Side-chain substitutions in a minibinder against a bacterial transcriptional regulator

The site on this bacterial transcriptional regulator mixes nonpolar side chains, glycine-rich loops and charged groups. A binder has to cover the nonpolar surface while compensating any polar group it takes out of water.

Target sequence: MITVVIADRLGKGQNVAKGVEAAGGRAVVVPGMGADMRLGDVMQQENADLGISFCGSGGAGALTAATKYGYTERHGMRSIEEGVTAIEDGNTVLGFGFMDQEELGKRLTEAYIKKYGE

The 79-residue starting binder: SSPAERERARRVLEQARPDLEEAKRAFKEFVRENPKHPALVRFVARSLLDDLEALGASPEILREMREAMERDIREMDRQ

Computed backbone of the complex, before any changes:
């Protein structure tokens, strides 16, 4: 079972979390306005497979996680297809605008499982 | 406004203060952990302020957050 950590600066991320769970993953939501600064820390604590960051700037948590822990990241994405492509390209921390959507969580988790066989 | 609306507003205000204090603490720690990445630090600070403004934070809240983060950035820059 893969673990997906979700940092939504609004502290919700509940729709993406539902999508992750629907695809067979475990979702961990990081709460609060500081979530982008904590994403990498929580990914380390949870031994996470995938991180997802949402903010108005395109997911600053992907940049912070990459800087602190060396994750391969892609950010500034605004579509599900960009996210799927990012996973196919080997990125494991992904940044989006405000896109707390069940279908996003499902499609990203499915893409991860397809690439890595979880 | 209705009694239910006033109670909801009170709960939002009570919750907003703890979130702001936690964000300030998290930013101070983030700056201390990343003193060699000033561009990232400044990007995160701008991103936080932009989101707070878009979410309707008062000018007082925006000023409080800006001043706290600017203090942390100045401390980083002296090192």

All structures and binding changes here come from computer prediction, not from lab measurement. Each variant is built on, and compared with, the working design, the best one so far. Residues belong to the binder unless marked as the target's.

The S47D variant, in helix 2, looks like a step backward in predicted binding. S47 hydrogen bonds to target R9 and S57. Aspartate keeps a bond to target S57 and forms a salt bridge with target R9, but sits near target D36, while D51 loses contact with target F98. Repulsion and lost packing may outweigh the bridge in this background.

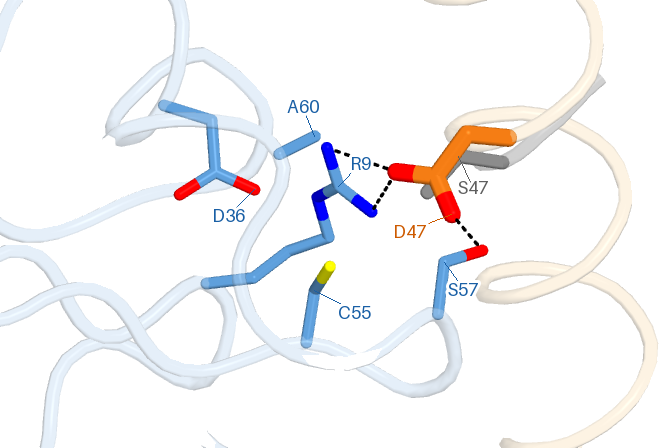
S47D among target R9, D36, C55, S57 and A60, with the old side chain gray, the new one orange and target residues blue. Only one of the repeated predictions is pictured each time, with dashes for its possible hydrogen bonds; the text goes by what most predictions agree on, which may be fewer bonds.

The L20F, A23G, L52F variant loses predicted affinity. Position 20 stays off the target, and position 52 meets target M33 as either residue. In helix 1, A23 rests against that methionine, which glycine only grazes. Glycine also tends to weaken helices, though its effect is not isolated here.

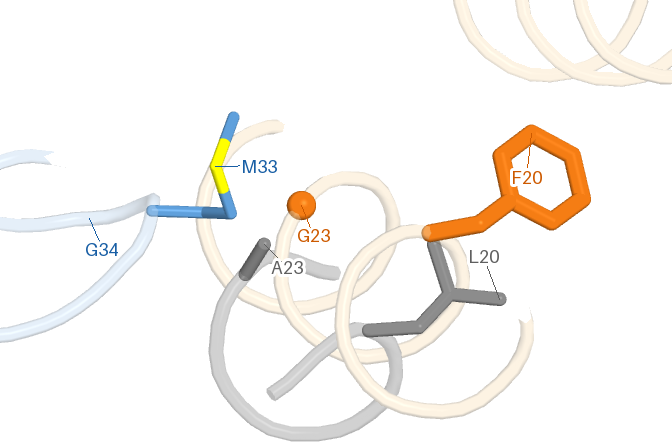
A23G and L20F, with target M33 and G34.

With R11I, F30H and D77E in the sequence, expected affinity is higher, and all three enter the working design. Positions 11 and 77 make no lasting target contact. In helix 1, H30 lies against target M37 and T64 as phenylalanine does, so the contacts do not explain the gain.

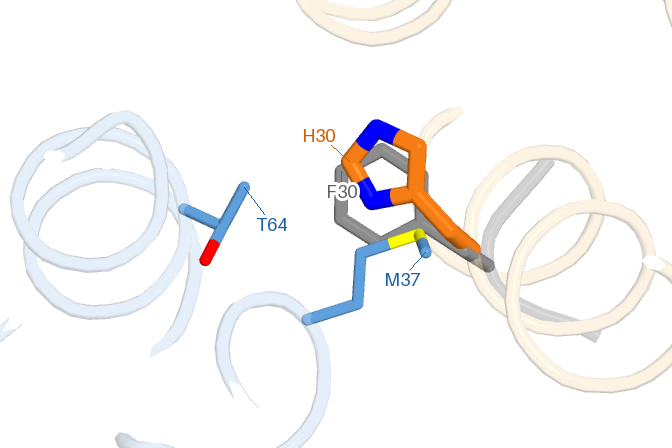
F30H beside target M37 and T64.

For M69A, the predicted verdict is a loss. This helix 3 position is off the interface, yet H30 leaves target T64 and S47 loses its hydrogen bond to target S57, while E22 and F43 gain contacts. The smaller side chain may alter how the binder's helices sit together.

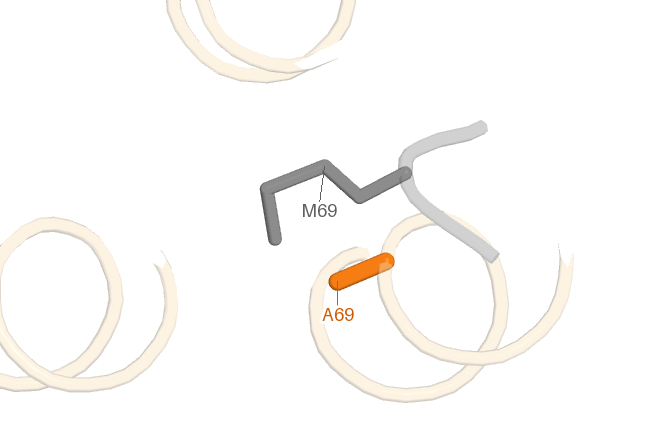
M69A, with no target residue close enough to draw.

Together, P18R, S47D and I73L look like a setback for modelled binding. Positions 18 and 73 do not engage the target. D47 again bridges to target R9 near target D36, and hydrogen bonds to both the side chain and backbone of target S57. These contacts give no clear cause for the loss.

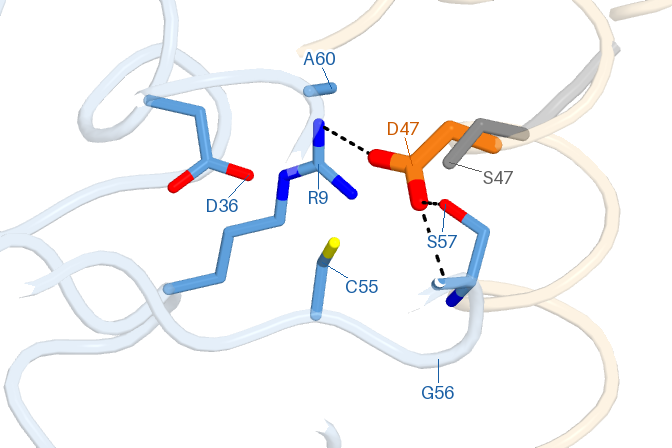
S47D with target R9, D36, C55, G56, S57 and A60.

The variant with just S47D and I73L gains predicted affinity, and both are kept. D47 adds the salt bridge to target R9 while retaining serine's backbone hydrogen bond to that residue, which both earlier aspartate variants lack. F43 gains contact with target G59, and V44 with target A60. Aspartate's value seems to depend on how it is seated. The only difference from the previous variant is P18R, so that substitution appears unfavorable here.

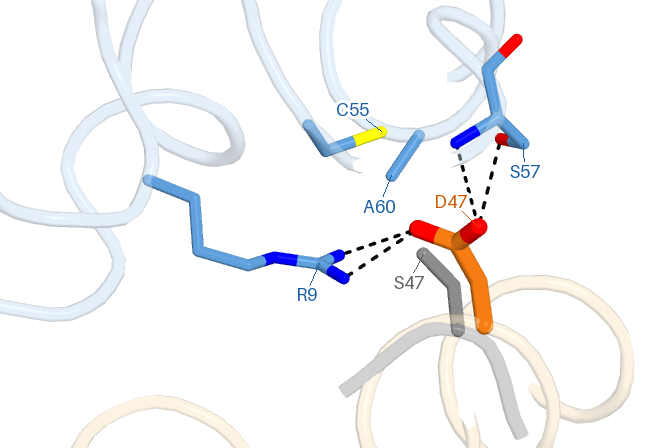
S47D with target R9, C55, S57 and A60.

Once E22R and H30Y are in, expected affinity is much lower. In helix 1, E22 hydrogen bonds to the backbone of target M33, and H30 touches target M37 and T64. The variant cannot be placed reliably on the target. Either the charge reversal or the larger ring could be responsible.

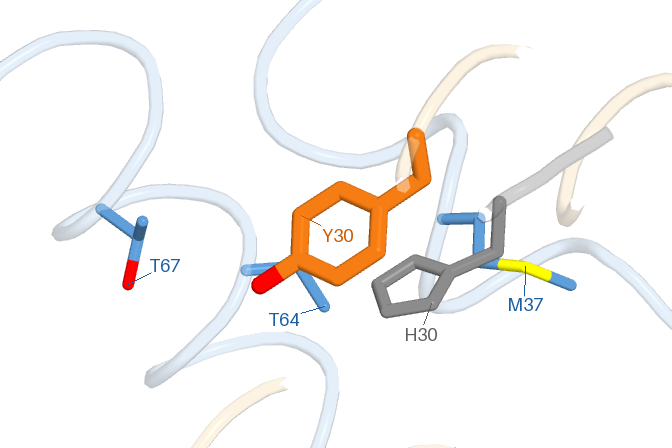
H30Y with target M37, T64 and T67.

For N34Q, L40M and F43L, the prediction is a large loss. Loop position 34 only brushes the target either way, and M40 keeps leucine's partners. L43, however, no longer reaches target L63, the D47 bridge to target R9 breaks, and D51 leaves target F98. Helix 2 seems to settle differently, though no single substitution can be blamed.

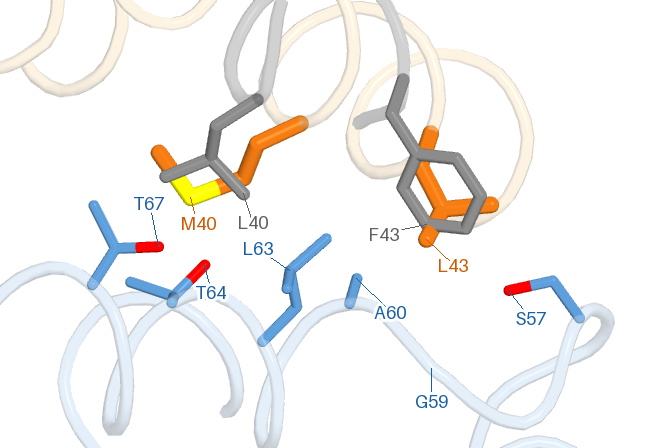
L40M and F43L with target S57, G59, A60, L63, T64 and T67.

The F43M, D47Y variant looks like a long step backward in predicted binding. It removes both the ring lying over target G59, A60 and L63 and the carboxylate paired with target R9. No dependable bound structure emerges. Tyrosine may be too bulky for this polar spot, but the missing ring at 43 could matter as much.

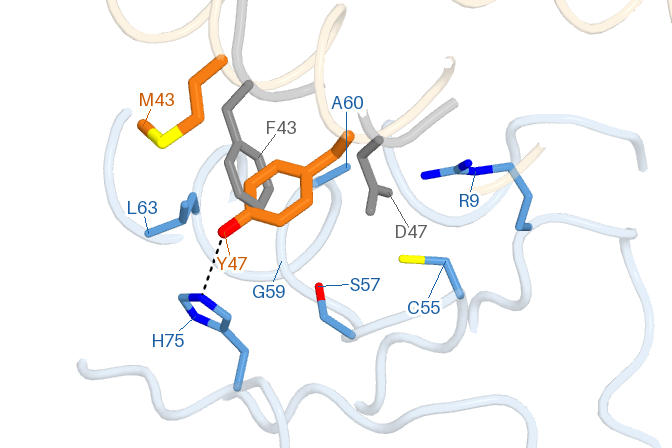
D47Y and F43M with target residues including R9, S57, G59, A60 and L63.

The L40E variant loses much of its predicted affinity. In helix 2, L40 nestles against target L63, T64 and T67. Glutamate reaches the same residues, but none offers a countercharge, so shedding its water is probably costly. F43 also loses target G59, and V44 loses target A60.

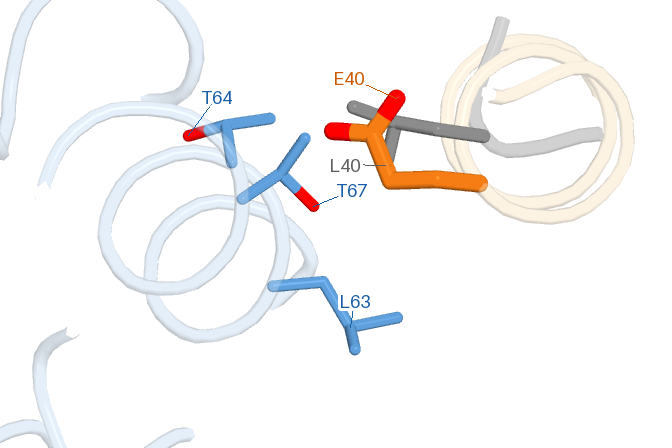
L40E against target L63, T64 and T67.

With E22Y and F27L in helix 1, computed affinity is far lower. Tyrosine touches target L10 and M33 but gives up glutamate's hydrogen bond to the target backbone. Position 27 loses its faint contact with target M37. The binder shifts, parting H30, E33 and H37 from target T64, K68 and T67, respectively. The new contacts apparently cannot make up for these.

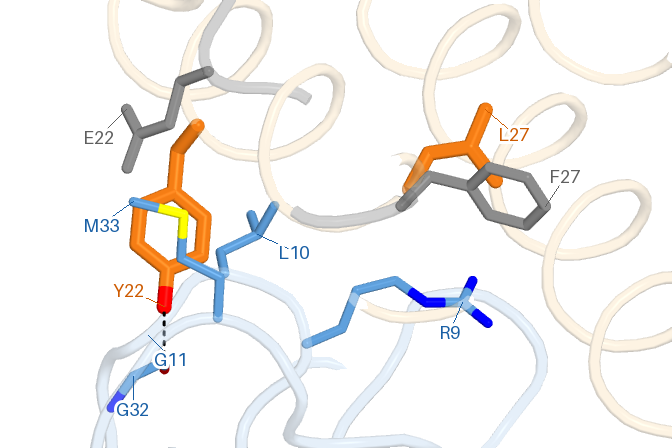
E22Y and F27L, with the old binder laid onto the new pose near target R9, L10, G11, G32 and M33.

For E33R, the modelled verdict is a heavy loss. E33, in helix 1, forms a salt bridge with target K68. Arginine pairs with target D41 instead, but brings a positive charge close to that lysine. One salt bridge evidently need not replace another when a like charge lies alongside.

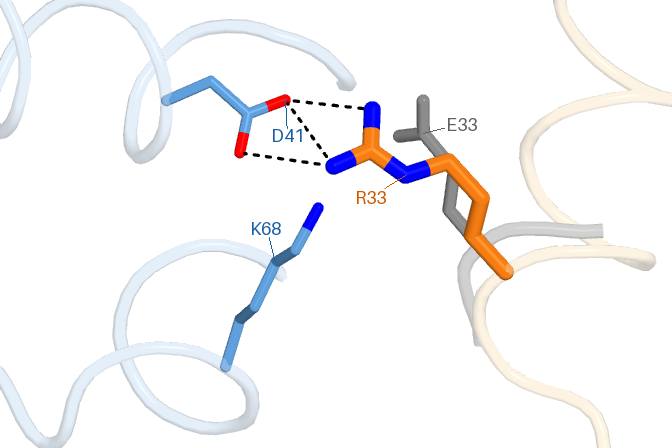
E33R with target D41 and K68.

F43L alone looks like a step down in predicted affinity. The flat phenylalanine ring spans target G59, A60 and L63, whereas leucine reaches only the glycine. Again D47 loses its bridge to target R9 and D51 leaves target F98, suggesting that the ring helps position helix 2. The loss is milder than with N34Q and L40M included, so one or both probably add to that earlier drop.

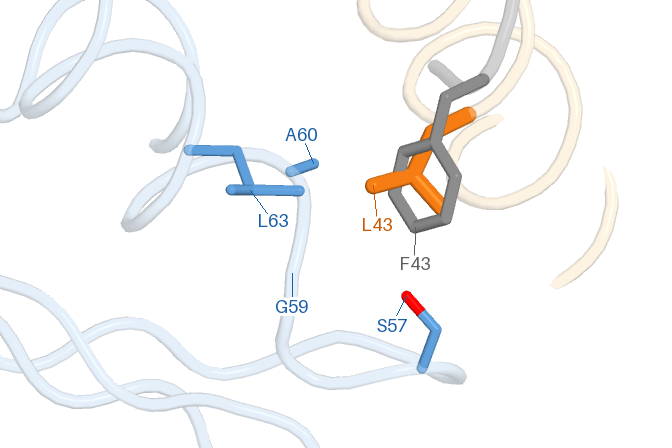
F43L with target S57, G59, A60 and L63.

The L40A variant suffers a steep fall in predicted affinity. Leucine's contacts with target L63, T64 and T67 give way to a complex too uncertain to interpret. Alanine is nonpolar but short, so together with L40E this suggests that the position needs both bulk and hydrophobic character.

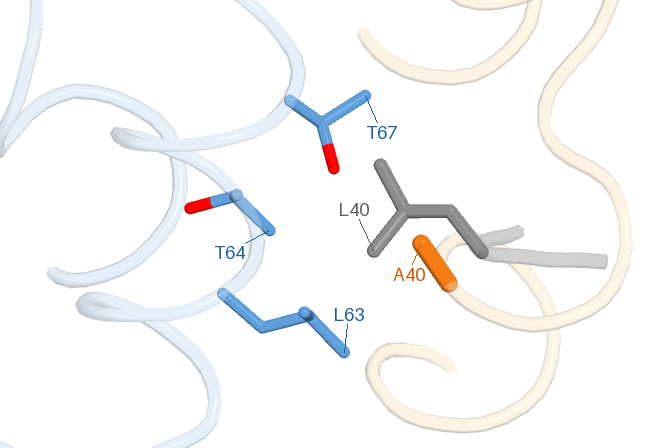
L40A with target L63, T64 and T67.

Once P35R is in the sequence, expected affinity is higher, and the substitution joins the working design. Neither residue makes steady target contact from this loop between helices 1 and 2, so contacts do not explain the gain. Replacing proline may let the loop relax.

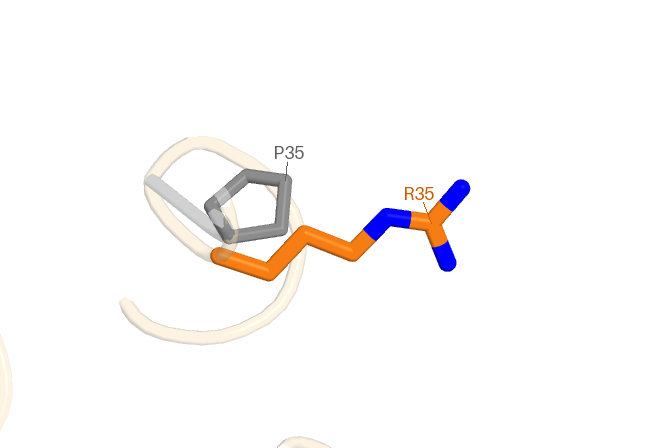
P35R, with no target residue near enough to show.

For the reversion D47S, the predicted verdict is a loss, so aspartate stays. Serine still hydrogen bonds to target R9 and S57, but the salt bridge goes, and V44 loses target A60. The same exchange favors serine in the starting design, which suggests that the bridge pays off only when the rest of the binder supports it.

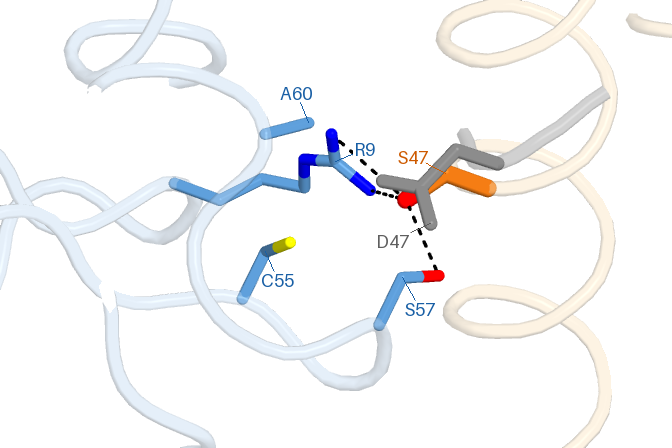
D47S with target R9, C55, S57 and A60.

The best design carries R11I, F30H, P35R, S47D, I73L and D77E. It is predicted to bind far better than the start, with a confidently modelled interface.

Final sequence: SSPAERERARIVLEQARPDLEEAKRAFKEHVRENRKHPALVRFVARDLLDDLEALGASPEILREMREAMERDLREMERQ

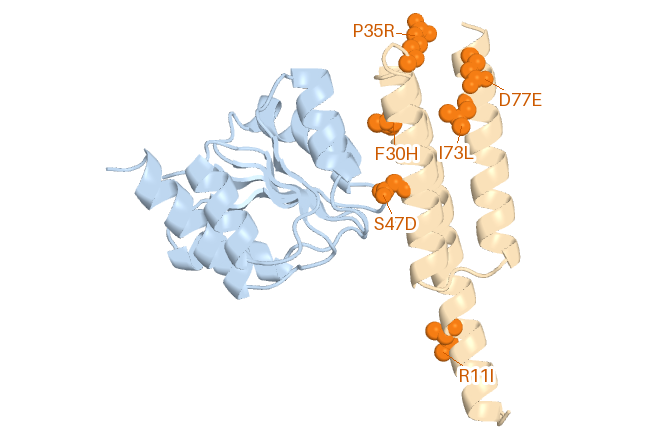
The final complex, with the target pale blue, the binder pale orange and side chains that differ from the start as orange spheres.

The predictions favor an interface centered on helix 2, with leucine at 40 against target L63, T64 and T67, and phenylalanine at 43 over target G59, A60 and L63. Target R9 pairs with D51, which is never varied, and with D47, which beats serine in the final background but not the starting one. On helix 1, they favor an acid at 33 facing target K68. Keeping E22 and A23 near target M33, and H30 against target M37 and T64, also looks useful, though that evidence comes from combined substitutions. Off the interface, they prefer arginine to proline at 35, proline to arginine at 18, and methionine to alanine at 69. They argue against an acidic or very small side chain at 40, leucine in place of the ring at 43, and a positive charge at 33.